# Designing a minibinder for a Campylobacter ferritin-like domain-containing protein

Target sequence: LCEFNHDHQAIIRKNSQVNILHPTRIRRPKQANSPIALAKILHSVAHIEYSAINLALDASYRFKNLPFKFYQDWLEVADEEIKHFLLLENVLNELGFKYGDFDAHDNLEQALFLTKDNLAHRMGIVHRGLEAKGLDANPFVLKKLNSTNHPIKTLFNEIFKIILDDEIKHVSKGDIWWNYAKEKNE

Starting binder: MKEELKKLSRIAKAFLKHSKDEPNYEAKNLKISENGLEYEVDKGPYIVRYKLDEDGEMIEKKIKRK

Backbone model:
Amino acid sequence: LCEFNHDHQAIIRKNSQVNILHPTRIRRPKQANSPIALAKILHSVAHIEYSAINLALDASYRFKNLPFKFYQDWLEVADEEIKHFLLLENVLNELGFKYGDFDAHDNLEQALFLTKDNLAHRMGIVHRGLEAKGLDANPFVLKKLNSTNHPIKTLFNEIFKIILDDEIKHVSKGDIWWNYAKEKNE
Amino acid sequence: MKEELKKLSRIAKAFLKHSKDEPNYEAKNLKISENGLEYEVDKGPYIVRYKLDEDGEMIEKKIKRK
Repeated sequence: LCEFNHDHQAIIRKNSQVNILHPTRIRRPKQANSPIALAKILHSVAHIEYSAINLALDASYRFKNLPFKFYQDWLEVADEEIKHFLLLENVLNELGFKYGDFDAHDNLEQALFLTKDNLAHRMGIVHRGLEAKGLDANPFVLKKLNSTNHPIKTLFNEIFKIILDDEIKHVSKGDIWWNYAKEKNE
Repeated sequence: MKEELKKLSRIAKAFLKHSKDEPNYEAKNLKISENGLEYEVDKGPYIVRYKLDEDGEMIEKKIKRK
């Protein structure tokens, strides 16, 4: 998580628990037909949720002088993403793995950097575009996960229902503040 | 890392609770970490600075004239 000792620094902490590779070097399983394949898929989702914590915190820190509702919305998003990450971390631990056991990409963090100076770009590109895609692949990710016969299946299906319900609200908040930024010509 | 996230969650929830009935003021200089949260509200002729500690408890409410 981010260090908060400088007014102009990003609040996104470099993720030292995960080795970052270019997305083309990340091999994703096509099916969850082994415990390690199952764990790799779940880990990739956990990493997206971790990145989403930092994106929401950065939005609440970086963009100044906005209505209180903006900060309430993005701190609520951050809290919900923390919930999602911790739930997925528990599933990984139940499988005998931990967050950081697999490589990941930093596409969400790169999008944060590219949109740091413009609220409309941040809301449009990150929160409407990339964040929605993170779990809009949800039916396909769940289809892969549900190919397993592992007893943890019931648990991760319950978790993904929670994530989906929350992510719909997160995308909606992105739309609201994107429209706000456009109306203010920002 | 798990403990840092839990502190951030607690602090975020405290902010939501403290701010739920705020008028349509703008927040300034909001900063959050596992050590707490601070922010300022521009009330027109003065600025109010709030600070929450790592437990989400309000530990500062300071009024500054502009």

None of these binders has been made or tested, so every structure and binding effect is a computed prediction.

## E4F+S19M

Problem: Binder E4 has no lasting target contact, while S19 rests on target F68 and hydrogen-bonds to Q72. Is the E4F+S19M candidate predicted to bind better than the starting binder, our first working design?

Solution: No, it is predicted to be a far poorer binder, and we drop it. It cannot be placed reliably on the target. Methionine cannot reproduce serine's hydroxyl bond, a plausible cause, but E4F may share the blame.

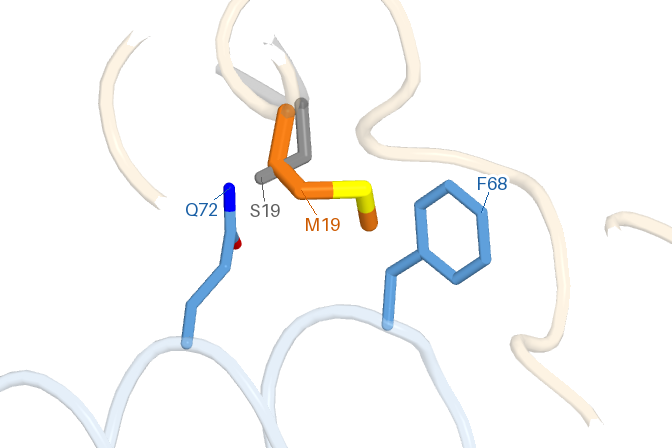
S19M near target F68 and Q72, with the old side chain gray, the new one orange and target residues blue. Each close-up shows one of several predicted models, with close polar atoms joined by dashes; some don't hold up in repeat predictions, and the text doesn't count them.

## E22L+P23K

Problem: In a binder loop, E22 lies against target F68 and P23 only grazes it. Would E22L+P23K strengthen the predicted grip?

Solution: Yes, modelled binding strengthens, and this becomes the working design. L22 still packs on F68, while K23 brushes target P67, F68, K69 and Q72. Leucine probably suits an aromatic neighbor better than charged glutamate does, though either replacement could be responsible.

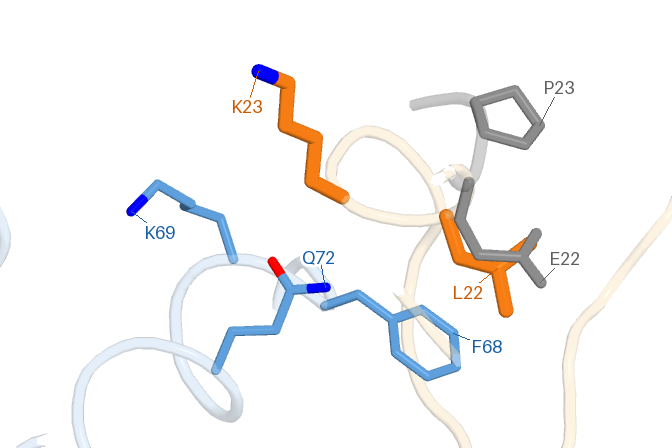
E22L+P23K near target F68, K69 and Q72, with the old binder laid onto the new pose.

## E26T

Problem: E26, in the binder's first strand, sits against target L66. If we introduce E26T, should we expect improvement?

Solution: Yes, improvement is expected, and we keep it. T26 packs against target N65. Threonine favors an extended backbone, so it may steady the pairing between binder and target strands.

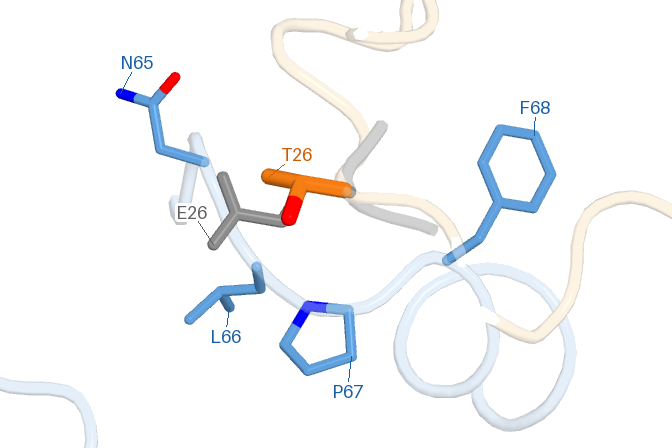
E26T beside target N65, L66, P67 and F68.

## K6E

Problem: K6, on the binder's helix, just reaches target L86. Is the K6E version predicted to be a better binder than the working design?

Solution: No, they are predicted to be on par, so K6 stays. E6 is equally peripheral, which probably explains why reversing the charge matters little.

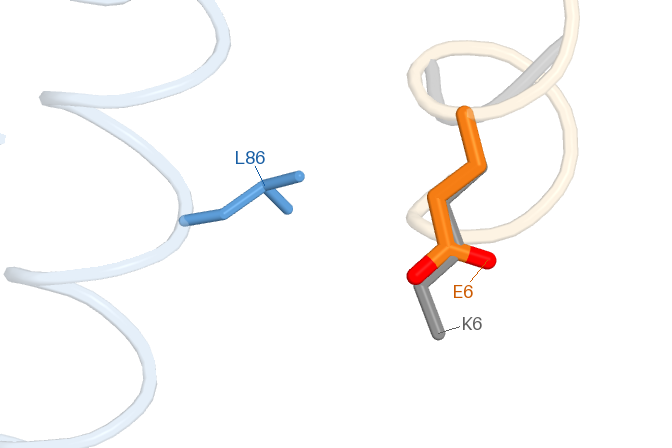
K6E near target L86.

## M1A+K2S+L8A

Problem: The binder's terminal M1 nestles against target Q17, Y50, F85 and Y99. In the helix, K2 skims target L86 and E89, and L8 skims L57 and I82. Would M1A+K2S+L8A tighten the modelled grip?

Solution: No, the predicted grip weakens, and we discard the candidate. A1 only brushes target Q17, S2 grazes L86, and A8 meets I11. Losing methionine's fit among the aromatic rings is a likely cost, although these replacements are not separated.

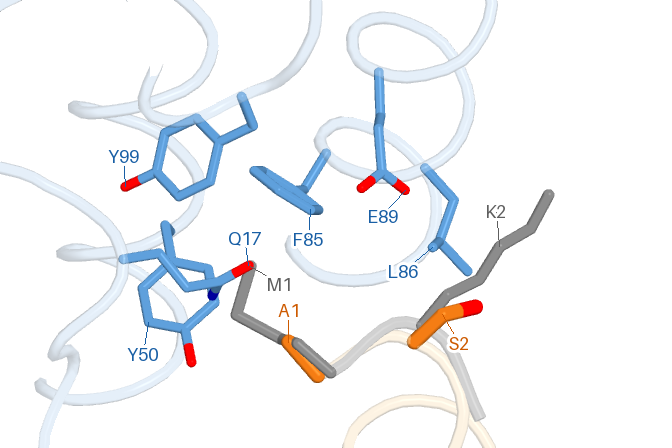
M1A+K2S near target Q17, Y50, F85, L86, E89 and Y99.

## A12I+L37I+V41M

Problem: Helix residue A12 lightly touches target L75 and D79. In the binder's second strand, L37 makes no consistent contact and V41 meets target F68. Should we expect improvement from A12I+L37I+V41M?

Solution: Yes, we expect improvement, and all three join the working design. Binder I12 now packs against target L75 and D79, I37 grazes L75, and M41 stays on F68. Elsewhere, binder K23 gains a backbone hydrogen bond to target K69. Isoleucine may fill space that alanine leaves empty, but the credit belongs to the group.

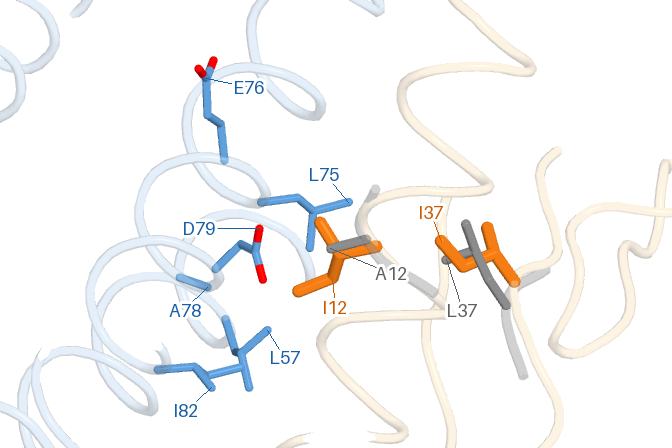
A12I+L37I near target L57, L75, D79 and I82.

## S33W

Problem: S33, in the binder's first strand, has no regular target partner. Does the S33W version come out as the better binder in prediction?

Solution: No, the two are modelled as comparable, and S33 remains. The large ring only skims target Q9, apparently finding no pocket to fill.

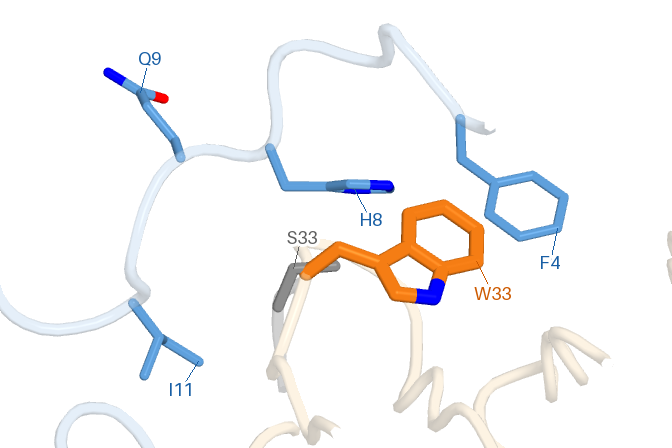
S33W near target F4, H8, Q9 and I11.

## L22M

Problem: Binder loop residue L22 leans on target F68. Would L22M strengthen computed binding?

Solution: No, computed binding weakens, so we keep leucine. M22 still meets F68, but binder K28 loses its backbone bond to target N65, and binder N29 its packing on K64. Flexible methionine may hold the loop and adjoining strand less firmly.

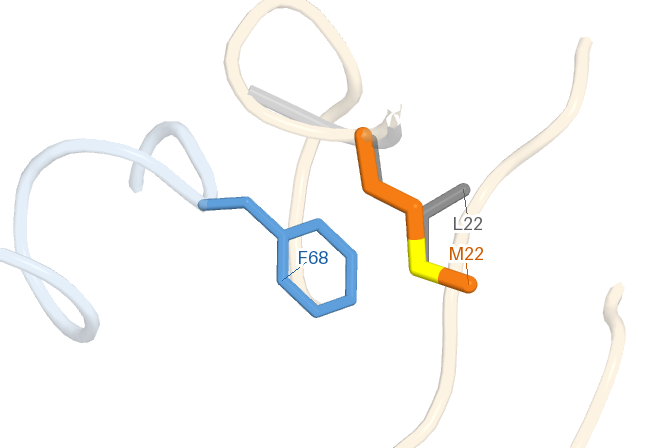
L22M against target F68.

## E4Y+K13E+L16F

Problem: Along the binder's helix, E4 lacks a firm contact, K13 forms a salt bridge with target D79, and L16 covers target Q72 and E76. If we introduce E4Y+K13E+L16F, should we expect a gain?

Solution: No, expect no meaningful change, and the working design stands. Y4 packs on target R13 and hydrogen-bonds to its backbone, while F16 also reaches target L75. However, E13 puts a negative charge near D79, and binder S19 loses its bonds to target Q72. Gains and losses may cancel.

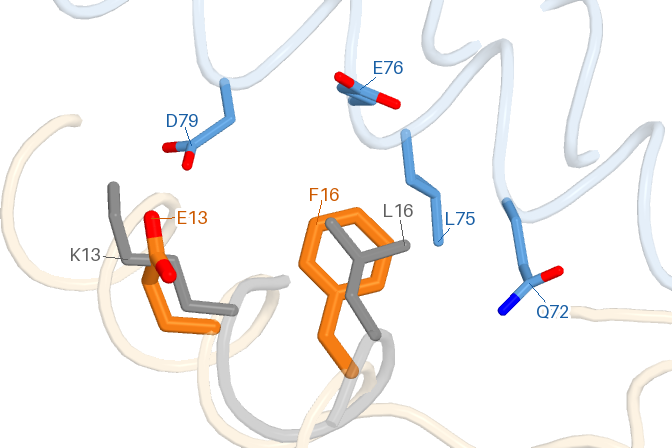
K13E+L16F near target Q72, L75, E76 and D79.

## L22V

Problem: Binder L22 sits against the ring of target F68. Is the L22V version predicted to outperform the working design?

Solution: No, they are about level in prediction, and L22 stays. V22 preserves the F68 contact. Since valine is tolerated and methionine is not, branching may matter more here than length.

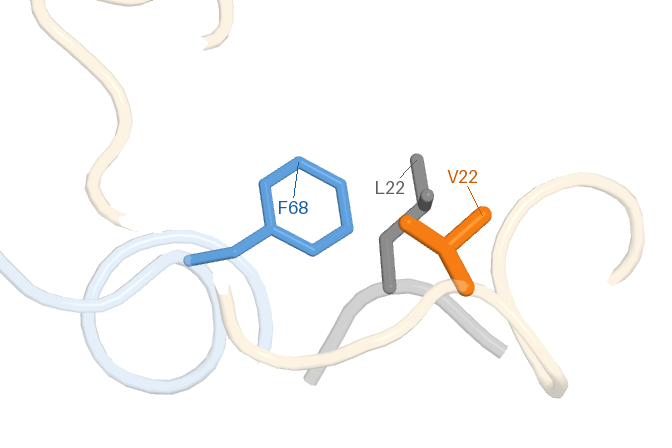
L22V against target F68.

## S9T+L30S

Problem: On the binder's helix, S9 hydrogen-bonds to target D79 and meets I82, while strand residue L30 rests on target Y71. Would S9T+L30S give a stronger predicted hold?

Solution: No, the predicted hold is much weaker, and we keep neither. T9 loses the hydrogen bond and only grazes D79 and I82. S30 still meets Y71 and gains a backbone bond to target K64, but offers little nonpolar surface. Either the lost D79 bond or the smaller side chain could explain the drop.

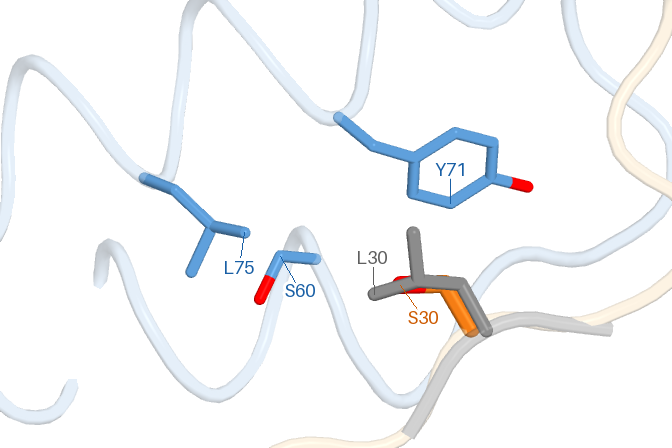
L30S near target S60, Y71 and L75.

## S33N

Problem: Binder S33 makes no persistent contact with the target. Should we expect S33N to improve the binder?

Solution: No, little change is expected, so serine remains. N33 finds no partner either. Together with S33W, this suggests the position contributes little to the interface.

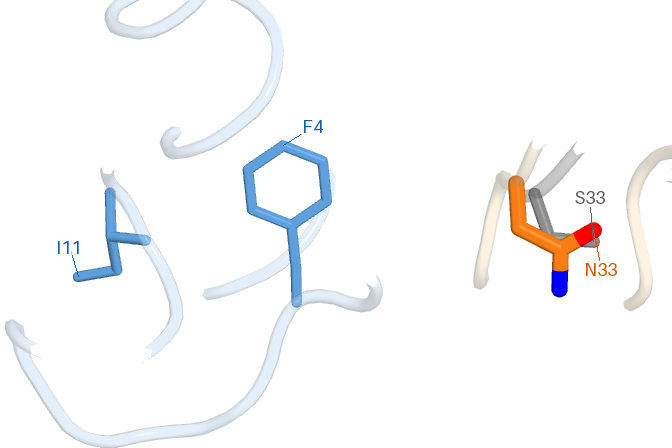
S33N near target F4 and I11.

## L30Y

Problem: Binder strand residue L30 lies against target Y71. Is the L30Y version a better binder in the model?

Solution: No, it is predicted to be far poorer, and we set it aside. Y30 reaches target S60 and L75 as well as Y71, but binder K28 and N29 lose their hydrogen bonds to target N65 and K64. Accommodating the ring and its polar hydroxyl may displace the strand.

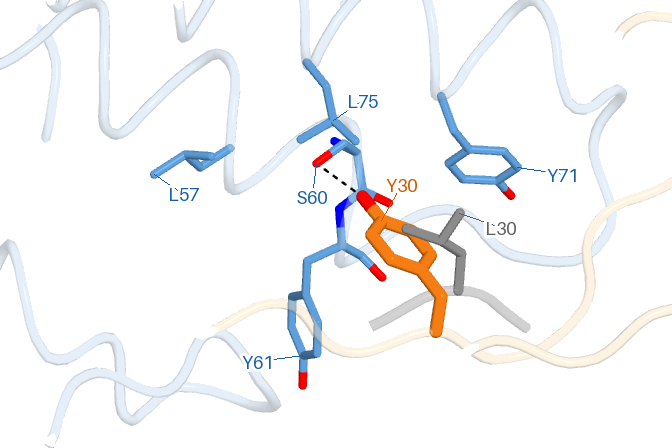
L30Y among target L57, S60, Y61, Y71 and L75.

## Y25H+E34D

Problem: In the binder's loops, Y25 packs on target F68 and bonds to it backbone to backbone, while E34 has no stable contact. Would Y25H+E34D strengthen predicted binding?

Solution: No, predicted binding stays roughly where it was, and neither is adopted. H25 keeps both interactions, and D34 remains unengaged. The backbone bond needs no particular side chain, and histidine's ring seems an adequate substitute.

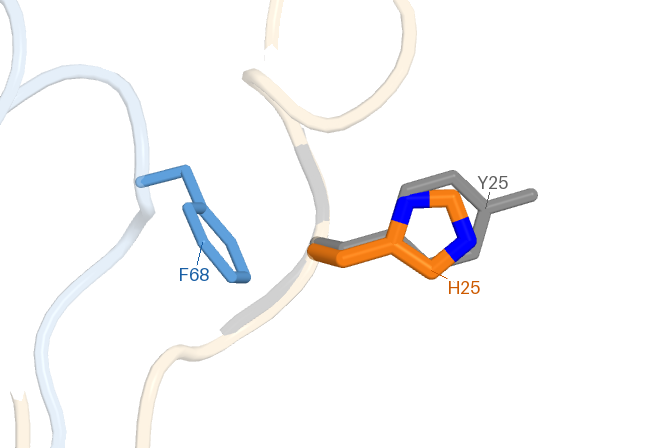
Y25H beside target F68.

## L5F+L30F

Problem: Binder helix residue L5 sits among target I53, I82 and F85, and binder L30 contacts target Y71. If we introduce L5F+L30F, should we expect a better binder?

Solution: No, expect much the same, so both leucines stay. F5 adds target Y50, and F30 adds L75 and a backbone bond to K64, but binder A27 loses its backbone bond to target N65. The contrast with L30Y suggests that the hydroxyl is more troublesome than the ring, although L5F could be masking a cost.

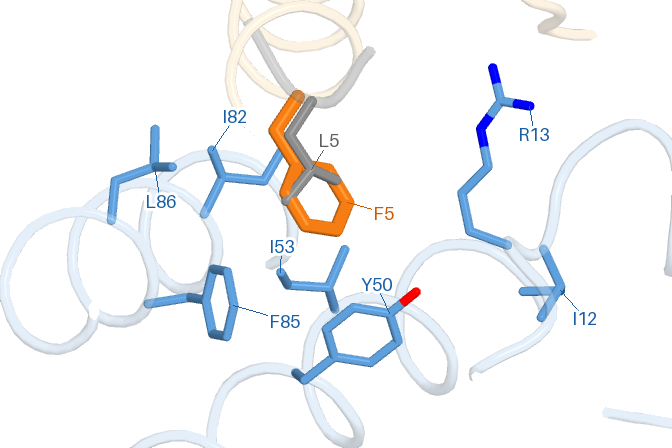
L5F among target Y50, I53, I82 and F85.

## L30P

Problem: Binder L30 meets target Y71 from within the first strand. Is the L30P version predicted to beat the working design?

Solution: No, it is a much poorer binder in prediction, and leucine remains. P30 still touches Y71, but neighboring N29 loses its hydrogen bond to target K64. Proline lacks a backbone NH and restricts the chain's angles, so it probably distorts the strand.

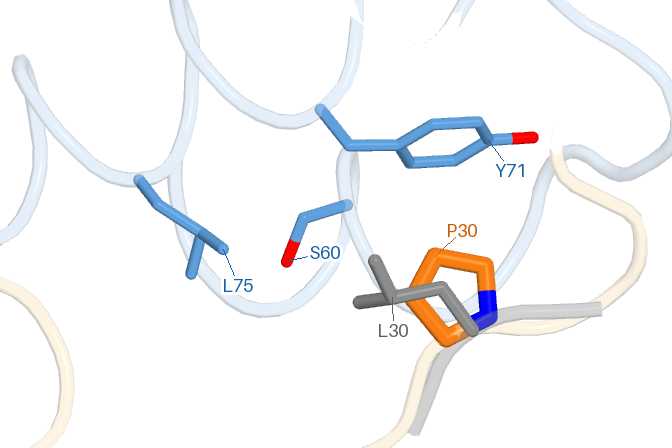
L30P near target S60, Y71 and L75.

## What the target wants from a binder

The best design carries A12I+E22L+P23K+E26T+L37I+V41M. It is predicted to bind far better than the starting binder, with a confidently modelled interface.

Final sequence: MKEELKKLSRIIKAFLKHSKDLKNYTAKNLKISENGIEYEMDKGPYIVRYKLDEDGEMIEKKIKRK

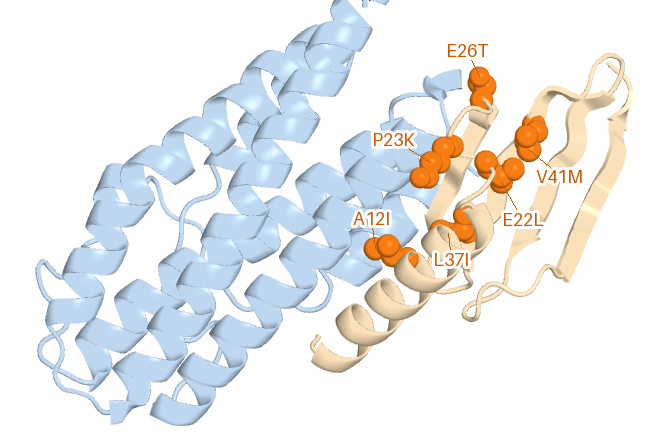
The final complex, with the target pale blue, the binder pale orange and side chains that differ from the start as orange spheres.

The predictions favor nonpolar side chains along the target's helices. Binder M1 meets target Y50, F85 and Y99, binder L5 and L8 flank target I82, and binder I12 covers target L75. Polar residues complete this face, with binder S9 and K13 engaging target D79 and binder S19 engaging target Q72. Candidates that shrink M1 or replace S9 or S19 fare worse, though always alongside other replacements.

Target F68 gathers binder F15, L22, Y25, A27, Y39 and M41. The models favor a branched nonpolar residue at binder position 22 over methionine, and accept tyrosine or histidine at 25. Binder A27 and K28 pair with the target backbone at N65 and L66, with threonine preferred to glutamate at 26.

At binder position 30, facing target Y71, the predictions favor keeping leucine, with phenylalanine tolerated alongside L5F. They argue against tyrosine, proline and possibly serine there. The replacements tried at binder positions 6, 33 and 34 offer no expected benefit.